Interviewer: The target is segregation and condensation protein B from unclassified Bacillota: MRQPSRGCKGNRDVEQTFIPETLERLMAALEAILFASPEPVPTDSLVRLTGWDGEGVQAALRLLRQRLEASDRGLCLLQVAGGWQLATKPEFAGLISSLLEPRPPAPLSQAALETLAIIAYRQPITRAEIEQLRGVRVDSALQSLLERELVEEAGRADAPGRPILYRTTQRFLEWTGLNSLADLPPLPEEPPHSPPAGGSD

The starting design is a 73-residue minibinder: PSYFIYFRGFLYGRARKLRELYAPEEEKEAYFERLEYIAENYDDPDEFFEQAQELLSELSYYQYLALGGRSFD

In silico complex, binder last:
């Protein structure tokens, strides 16, 4: 039972029902799990599902990613939104678009993008706080972001009126290609705008 | 602060990268030359963003294609 020191299986207390698998068998299981999920799957979920430890799952994921990069494979492995996701390689986009018929998504308005930017950097945040930063009402922009599932309600502030708090979603991380919110581009320390300094407008 | 300016720049960079992956080689050169010219010569950030708005639509579309149409319903 203690062969996981080599394959990182050292804490598989219940793997008797899932007989000690080779690394290749783990890679196949991970591929199947990731194929079945339309959303990124966190590493911890893969650990629980396969019975391998975290080091073994990570090693198998790296090997799977590398194997999929071969030119005779049509899929690739993405690390996005704190999880792992199978996707088709970009070079086949023309073929796939022919299969799926175009369904062009509606573009986000500039108001929705401005609102989304504020939420991304200031979450959790209330509608009133967003409106303060934008200087205009944001009801329509917020509704658009909620409908696209880029933003969600994150509870209510413990204050009079109990206003709704908003945050970005896992869908937002997928849409931006970010692994986590920590990967958002940092804001510069000095203000990019100093109205009185040499500028007249 | 100017959250929108930095976030817009980030999304532009991502959309540019996705187009780099998908577009034919000859279109890539013309496309990037056009964007660089606009970036060097625009007076109004909103004008640049309007011309890049189509790229943001492409972002969602490329993700939809990459997942074989399985998500975003």
């Amino acid at each position: 039972m203690r062969q996981p020191s080599r394959g990182c299986k050292g804490n598989r207390d219940v793997e008797q029902t899932f007989i000690p698998e080779t690394l290749e068998r783990l890679m196949a299981a991970l591929e199947a799990i990731l194929f079945a999920s339309p959303e990124p799957v966190p590493t911890d979920s893969l650990v629980r599902l396969t019975g391998w430890d975290g080091e073994g799952v990570q090693a198998a994921l790296r090997l799977l990613r590398q194997r999929l990069e071969a030119s005779d494979r049509g899929l690739c492995l993405l690390q996005v939104a704190g999880g792992w996701q199978l996707a088709t390689k970009p070079e086949f986009a023309g073929l796939i678009s022919s299969l799926l018929e175009p369904r062009p998504p509606a573009p986000l308005s500039q108001a929705a993008l401005e609102t989304l930017a504020i939420i991304a950097y200031r979450q959790p945040i209330t509608r009133a706080e967003i409106e303060q930063l934008r200087g205009v009402r944001v009801d329509s922009a917020l509704q658009s972001l909620l409908e696209r599932e880029l933003v969600e309600e994150a509870g209510r502030a413990d204050a009079p009126g109990r206003p709704i708090l908003y945050r970005t979603t896992q869908r937002f991380l997928e849409w931006t290609g970010l692994n986590s919110l920590a990967d958002l581009p940092p804001l510069p320390e000095e203000p990019p705008h100093s109205p009185p300094a040499g500028g007249s407008d | 602060p100017s959250y929108f300016i930095y976030f817009r720049g980030f999304l532009y960079g991502r959309a540019r990268k996705l187009r780099e992956l998908y577009a034919p080689e000859e279109e890539k050169e013309a496309y990037f030359e056009r964007l660089e010219y606009i970036a060097e010569n625009y007076d109004d950030p909103d004008e640049f963003f309007e011309q890049a708005q189509e790229l943001l639509s492409e972002l969602s579309y490329y993700q939809y294609l990459a997942l074989g149409g399985r998500s975003f319903d």

Where do they meet?

Designer: The binder's first helix lies against target residues including L113, A117, Y121 and F172, while its third reaches W175, I96 and T88. All structures and binding outcomes here are computed, not measured.

Interviewer: The first mutant changes the binder's R to Q at position 14, Q to T at 63, L to I at 65 and A to S at 66. What happens?

Designer: The set is predicted to be neutral, so the start remains the current lead. The original R14 and Q63 hydrogen-bond to the target backbone around W175, but the mutant's placement is too uncertain to say what replaces that.

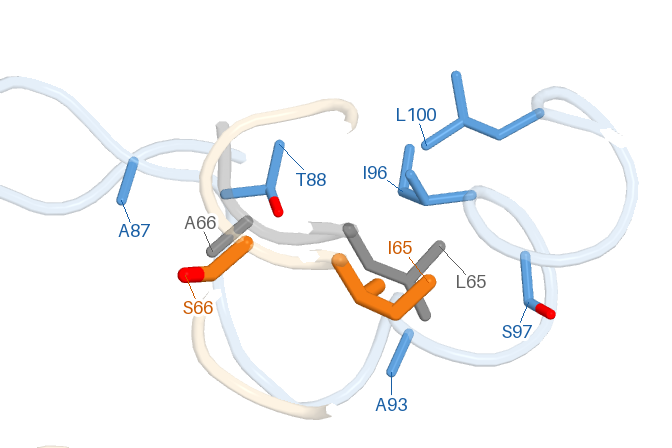
L to I at 65 and A to S at 66 near target T88 and I96, with old side chains gray, new ones orange and target residues blue. Dashes in these pictures mark polar contacts in a single prediction; the text follows the consensus of the predictions, so the two can differ.

Interviewer: And F to Q at position 10, with A to L at 66?

Designer: Predicted binding is about the same, and neither is kept. Binder F10 touches target T176, L178 and P185; where the polar glutamine settles is unclear.

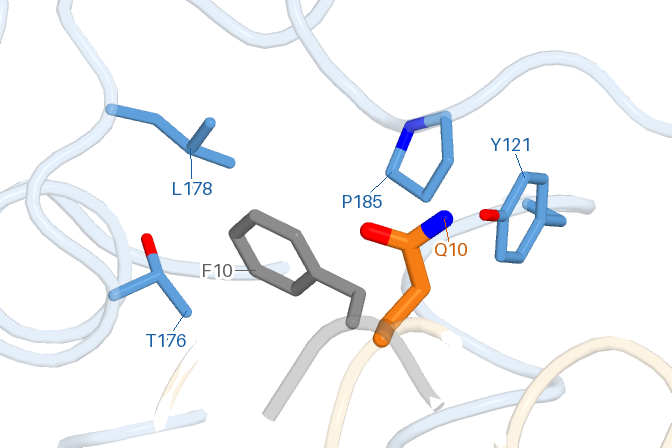
F to Q at 10, overlaid on the earlier pose, near target T176, L178 and P185.

Interviewer: What about F to Y at position 10, with F to I at 72?

Designer: This pair is predicted to boost binding greatly and becomes the current lead. The binder shifts, setting Y10 against the target's largely hydrophobic L113, L116, A117, F172 and T176. Binder I72 meets target E174 and W175, and its backbone bonds to R171. The new seating may explain the gain, but neither mutation can be credited alone.

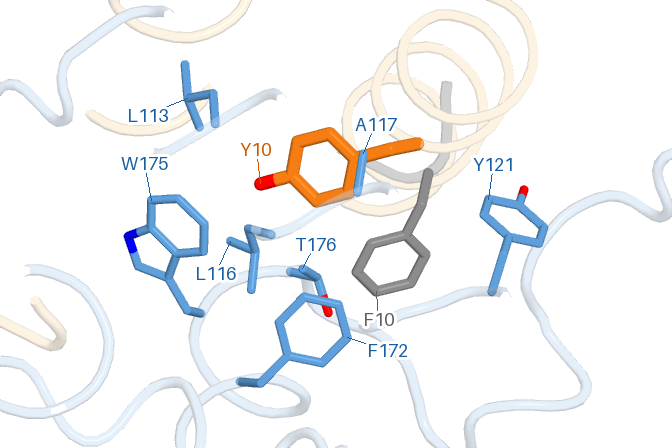
F to Y at 10, with the old binder overlaid on the new pose, near target L116, A117 and F172.

Interviewer: Y to W at position 6?

Designer: It is predicted to be strongly deleterious and is dropped. Tryptophan keeps most of tyrosine's neighbors, including target I118 and Y121, but loses contact with A117 and the hydrogen bond to R122. That suggests the site suits tyrosine's smaller ring and hydroxyl.

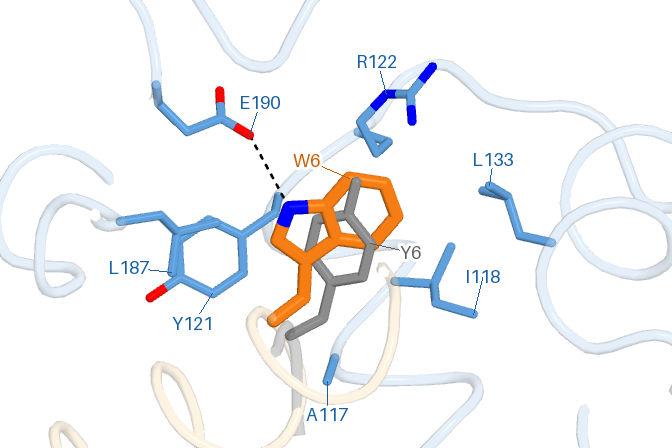
Y to W at 6 among target A117, Y121 and R122.

Interviewer: How about F to H at position 4, F to M at 7, G to L at 9 and I to F at 72?

Designer: The mutant is superior by the score, and all four carry forward. Binder H4 gains a hydrogen bond to target E114, while M7 keeps touching E114 but leaves L113. L9 trades glycine's backbone bond to target Y121 for nonpolar contact with Y121, P185 and L187, and F72 adds packing against R171. Any of these could contribute.

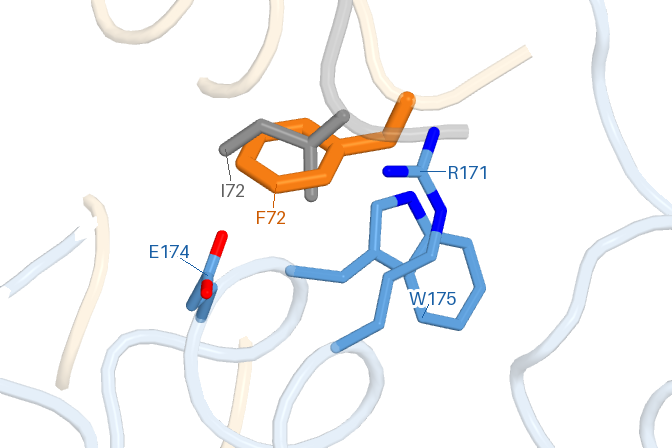
I to F at 72 beside target R171, E174 and W175.

Interviewer: P to F at position 1, and L to Q at 65?

Designer: They are predicted to be harmless, without improving on the current lead. Position 1 makes no lasting contact either way. Binder Q65 gives up target I96 but hydrogen-bonds to the backbone of A93, possibly an even trade.

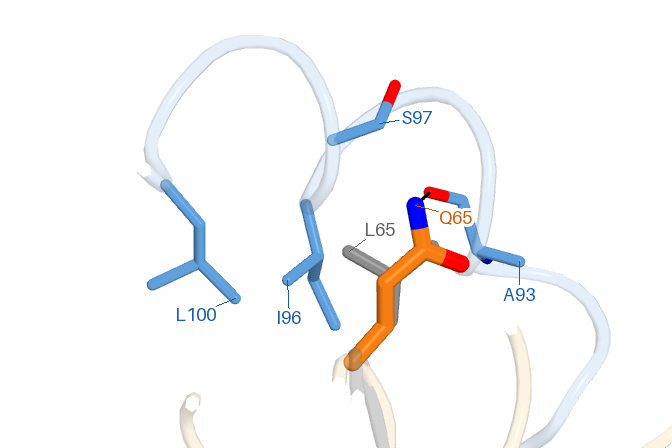
L to Q at 65 near target A93, I96 and S97.

Interviewer: Take I to V at position 5, L to F at 18, D to P at 46 and F to D at 72.

Designer: Predicted binding is much weaker, so they are discarded. Proline loses the hydrogen bond to target Q110, and aspartate loses the ring's contacts with R171, E174 and W175. These losses plausibly outweigh V5 meeting target P188, F18 meeting T176, and new salt bridges elsewhere.

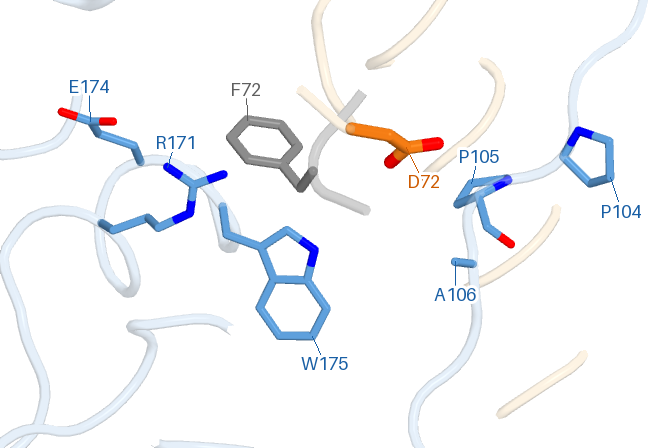
F to D at 72 near target R171, E174 and W175.

Interviewer: L to N at position 11, with L to F at 65?

Designer: The pair is far inferior by the score and is left behind. Polar asparagine loses leucine's hold on target L113, and F65 keeps I96 and S97 but not A93. Binder R14 also loses its bond to the target's W175 backbone. Either mutation could be responsible.

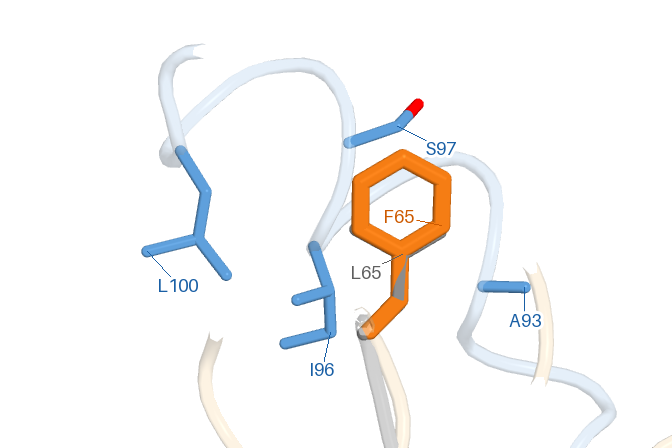
L to F at 65 near target A93, I96 and S97.

Interviewer: What does K to L at position 17 do?

Designer: It is predicted to be neutral, so lysine stays. Both side chains touch target G177 and L178, suggesting that the hydrocarbon portion makes the contact and the charge is dispensable.

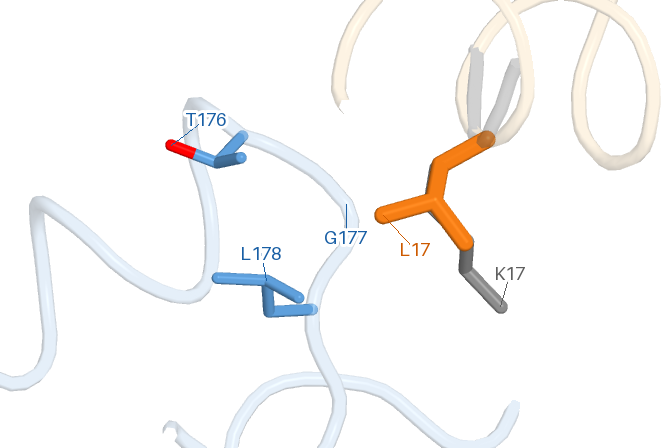
K to L at 17 beside target G177 and L178.

Interviewer: Y to I at position 22, P to L at 24, R to S at 70 and F to E at 72?

Designer: Together they are predicted to diminish binding sharply, and none is retained. The originals touch target L78, P90, P38 and the R171 region, respectively, but the mutant has no reliable placement. An acid at 72 again accompanies a large loss, though never in isolation.

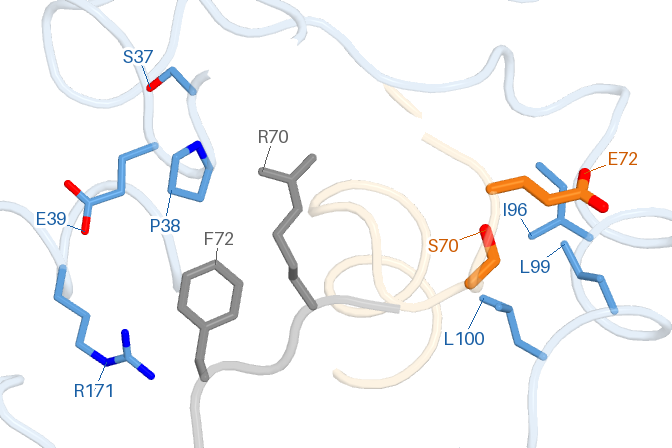
F to E at 72 and R to S at 70, overlaid on the earlier pose, near target P38 and R171.

Interviewer: And L to I at position 11, K to D at 17, A to R at 23 and L to E at 65?

Designer: These are predicted to be very harmful, so the current lead stands. The new contacts are uncertain. Acids replace residues that touched target L178 and I96, perhaps a poor match for those nonpolar surfaces, and the leucine against target L113 changes shape.

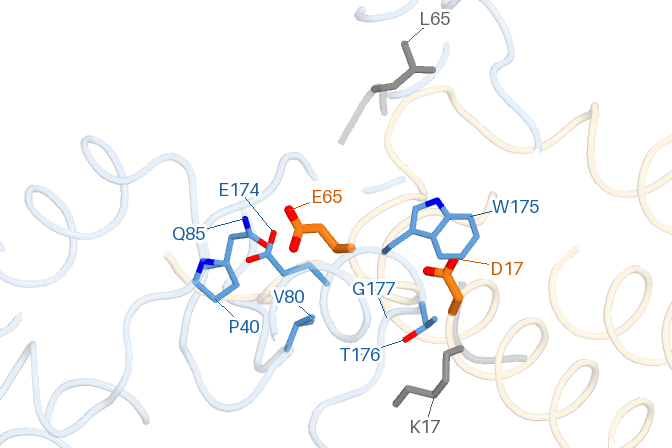
L to E at 65 and K to D at 17, overlaid on the earlier pose, with target Q85, W175 and G177.

Interviewer: Y to L at position 10?

Designer: Predicted binding is stronger, making this the current lead. Leucine keeps target A117 and F172, gains L116, and releases L113, W175 and T176. A compact, wholly nonpolar side chain apparently fits this hydrophobic patch better than tyrosine.

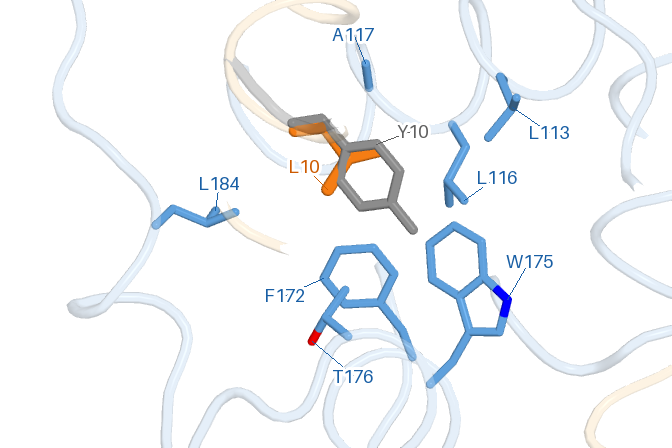
Y to L at 10 among target L116, A117 and F172.

Interviewer: Consider Y to D at position 3, Y to V at 6, L to Y at 10 and L to I at 18.

Designer: The combination is predicted to be highly deleterious and is set aside. Binder D3 loses target I118, L133 and R134 and puts negative charge near E114, while V6 cannot hydrogen-bond to R122. The binder shifts, moving Y10 toward target L108 and L150, and I18 makes no stable contact. Repulsion and lost anchoring probably combine.

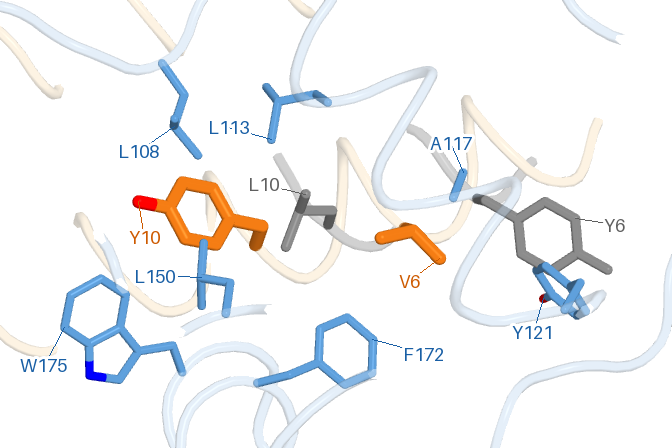
Y to V at 6 and L to Y at 10 near target L108, A117 and Y121.

Interviewer: L to M at position 9, with R to N at 70?

Designer: They are level by the score, and neither is adopted. Methionine keeps target Y121, exchanging P185 and L187 for P188. Asparagine loses the bond to target P38 and a salt bridge with E174, but also removes positive charge near R171, which may compensate.

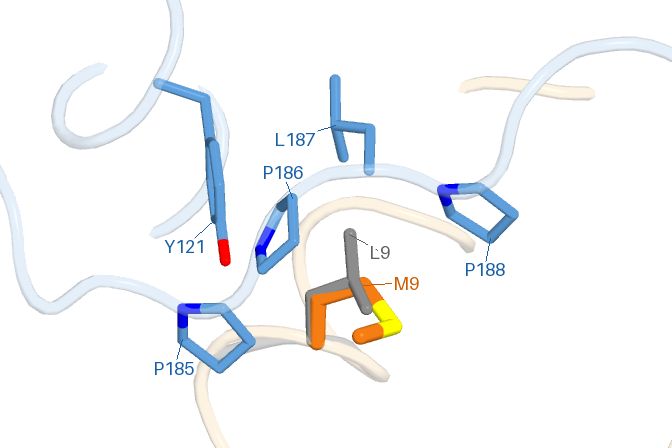
L to M at 9 near target Y121, P185 and P188.

Interviewer: H to Y at position 4?

Designer: That is predicted to be neutral, and histidine remains. Tyrosine rests against target E114 without the hydrogen bond, so that bond seems replaceable.

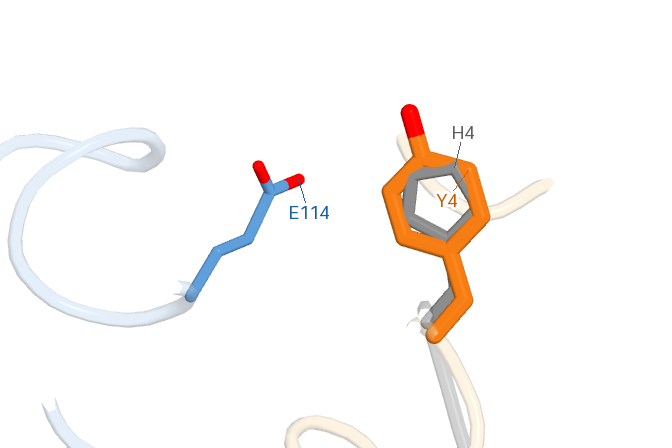
H to Y at 4 beside target E114.

Interviewer: What about H to F at position 4, M to A at 7, F to H at 49 and S to D at 57?

Designer: Predicted binding is essentially unchanged, so the current lead holds. Binder F4 only grazes target E114, A7 still touches it, and D57 meets P105. H49 keeps target Q110 but loses S109 and L113. The contacts don't explain why those losses are tolerated.

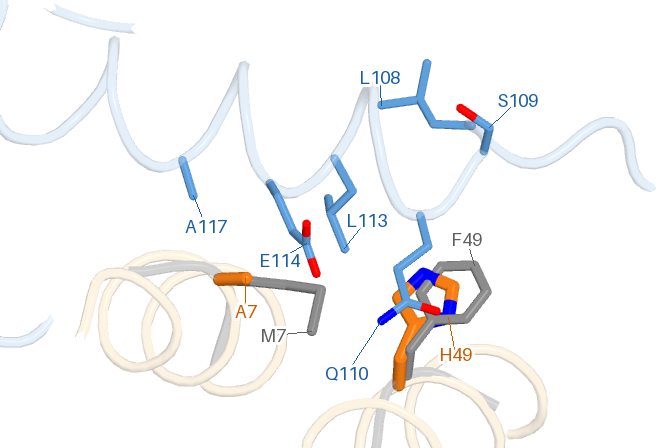
F to H at 49 and M to A at 7 near target Q110, L113 and E114.

Interviewer: Which design comes out best overall?

Designer: The one carrying H4, M7, L9 and L10, with F72 restored. Its interface is confidently modelled, and its predicted binding is far stronger than the start's: PSYHIYMRLLLYGRARKLRELYAPEEEKEAYFERLEYIAENYDDPDEFFEQAQELLSELSYYQYLALGGRSFD

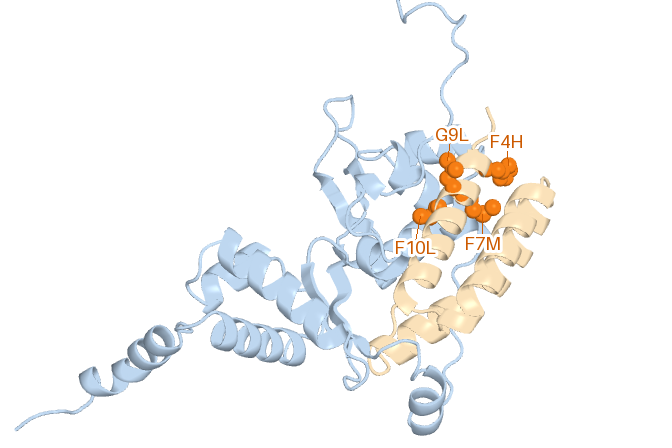
The final complex, with the target pale blue, the binder pale orange and side chains that differ from the start as orange spheres.

Interviewer: So what does this target want from a binder?

Designer: The predictions most clearly favor tyrosine at binder position 6, against target Y121 and bonded to R122, and leucine at 10, against L116, A117 and F172. Evidence from combined mutations also supports Y3 against target I118, a nonpolar residue at 9 against Y121, L11 against L113, and a hydrophobic residue at 72 beside W175. Binder positions 4 and 7 appear tolerant, and 17 accepts lysine or leucine. The predictions disfavor tryptophan at 6 and, less certainly, valine there, asparagine at 11, proline at 46, and acids at 3, 17, 65 or 72.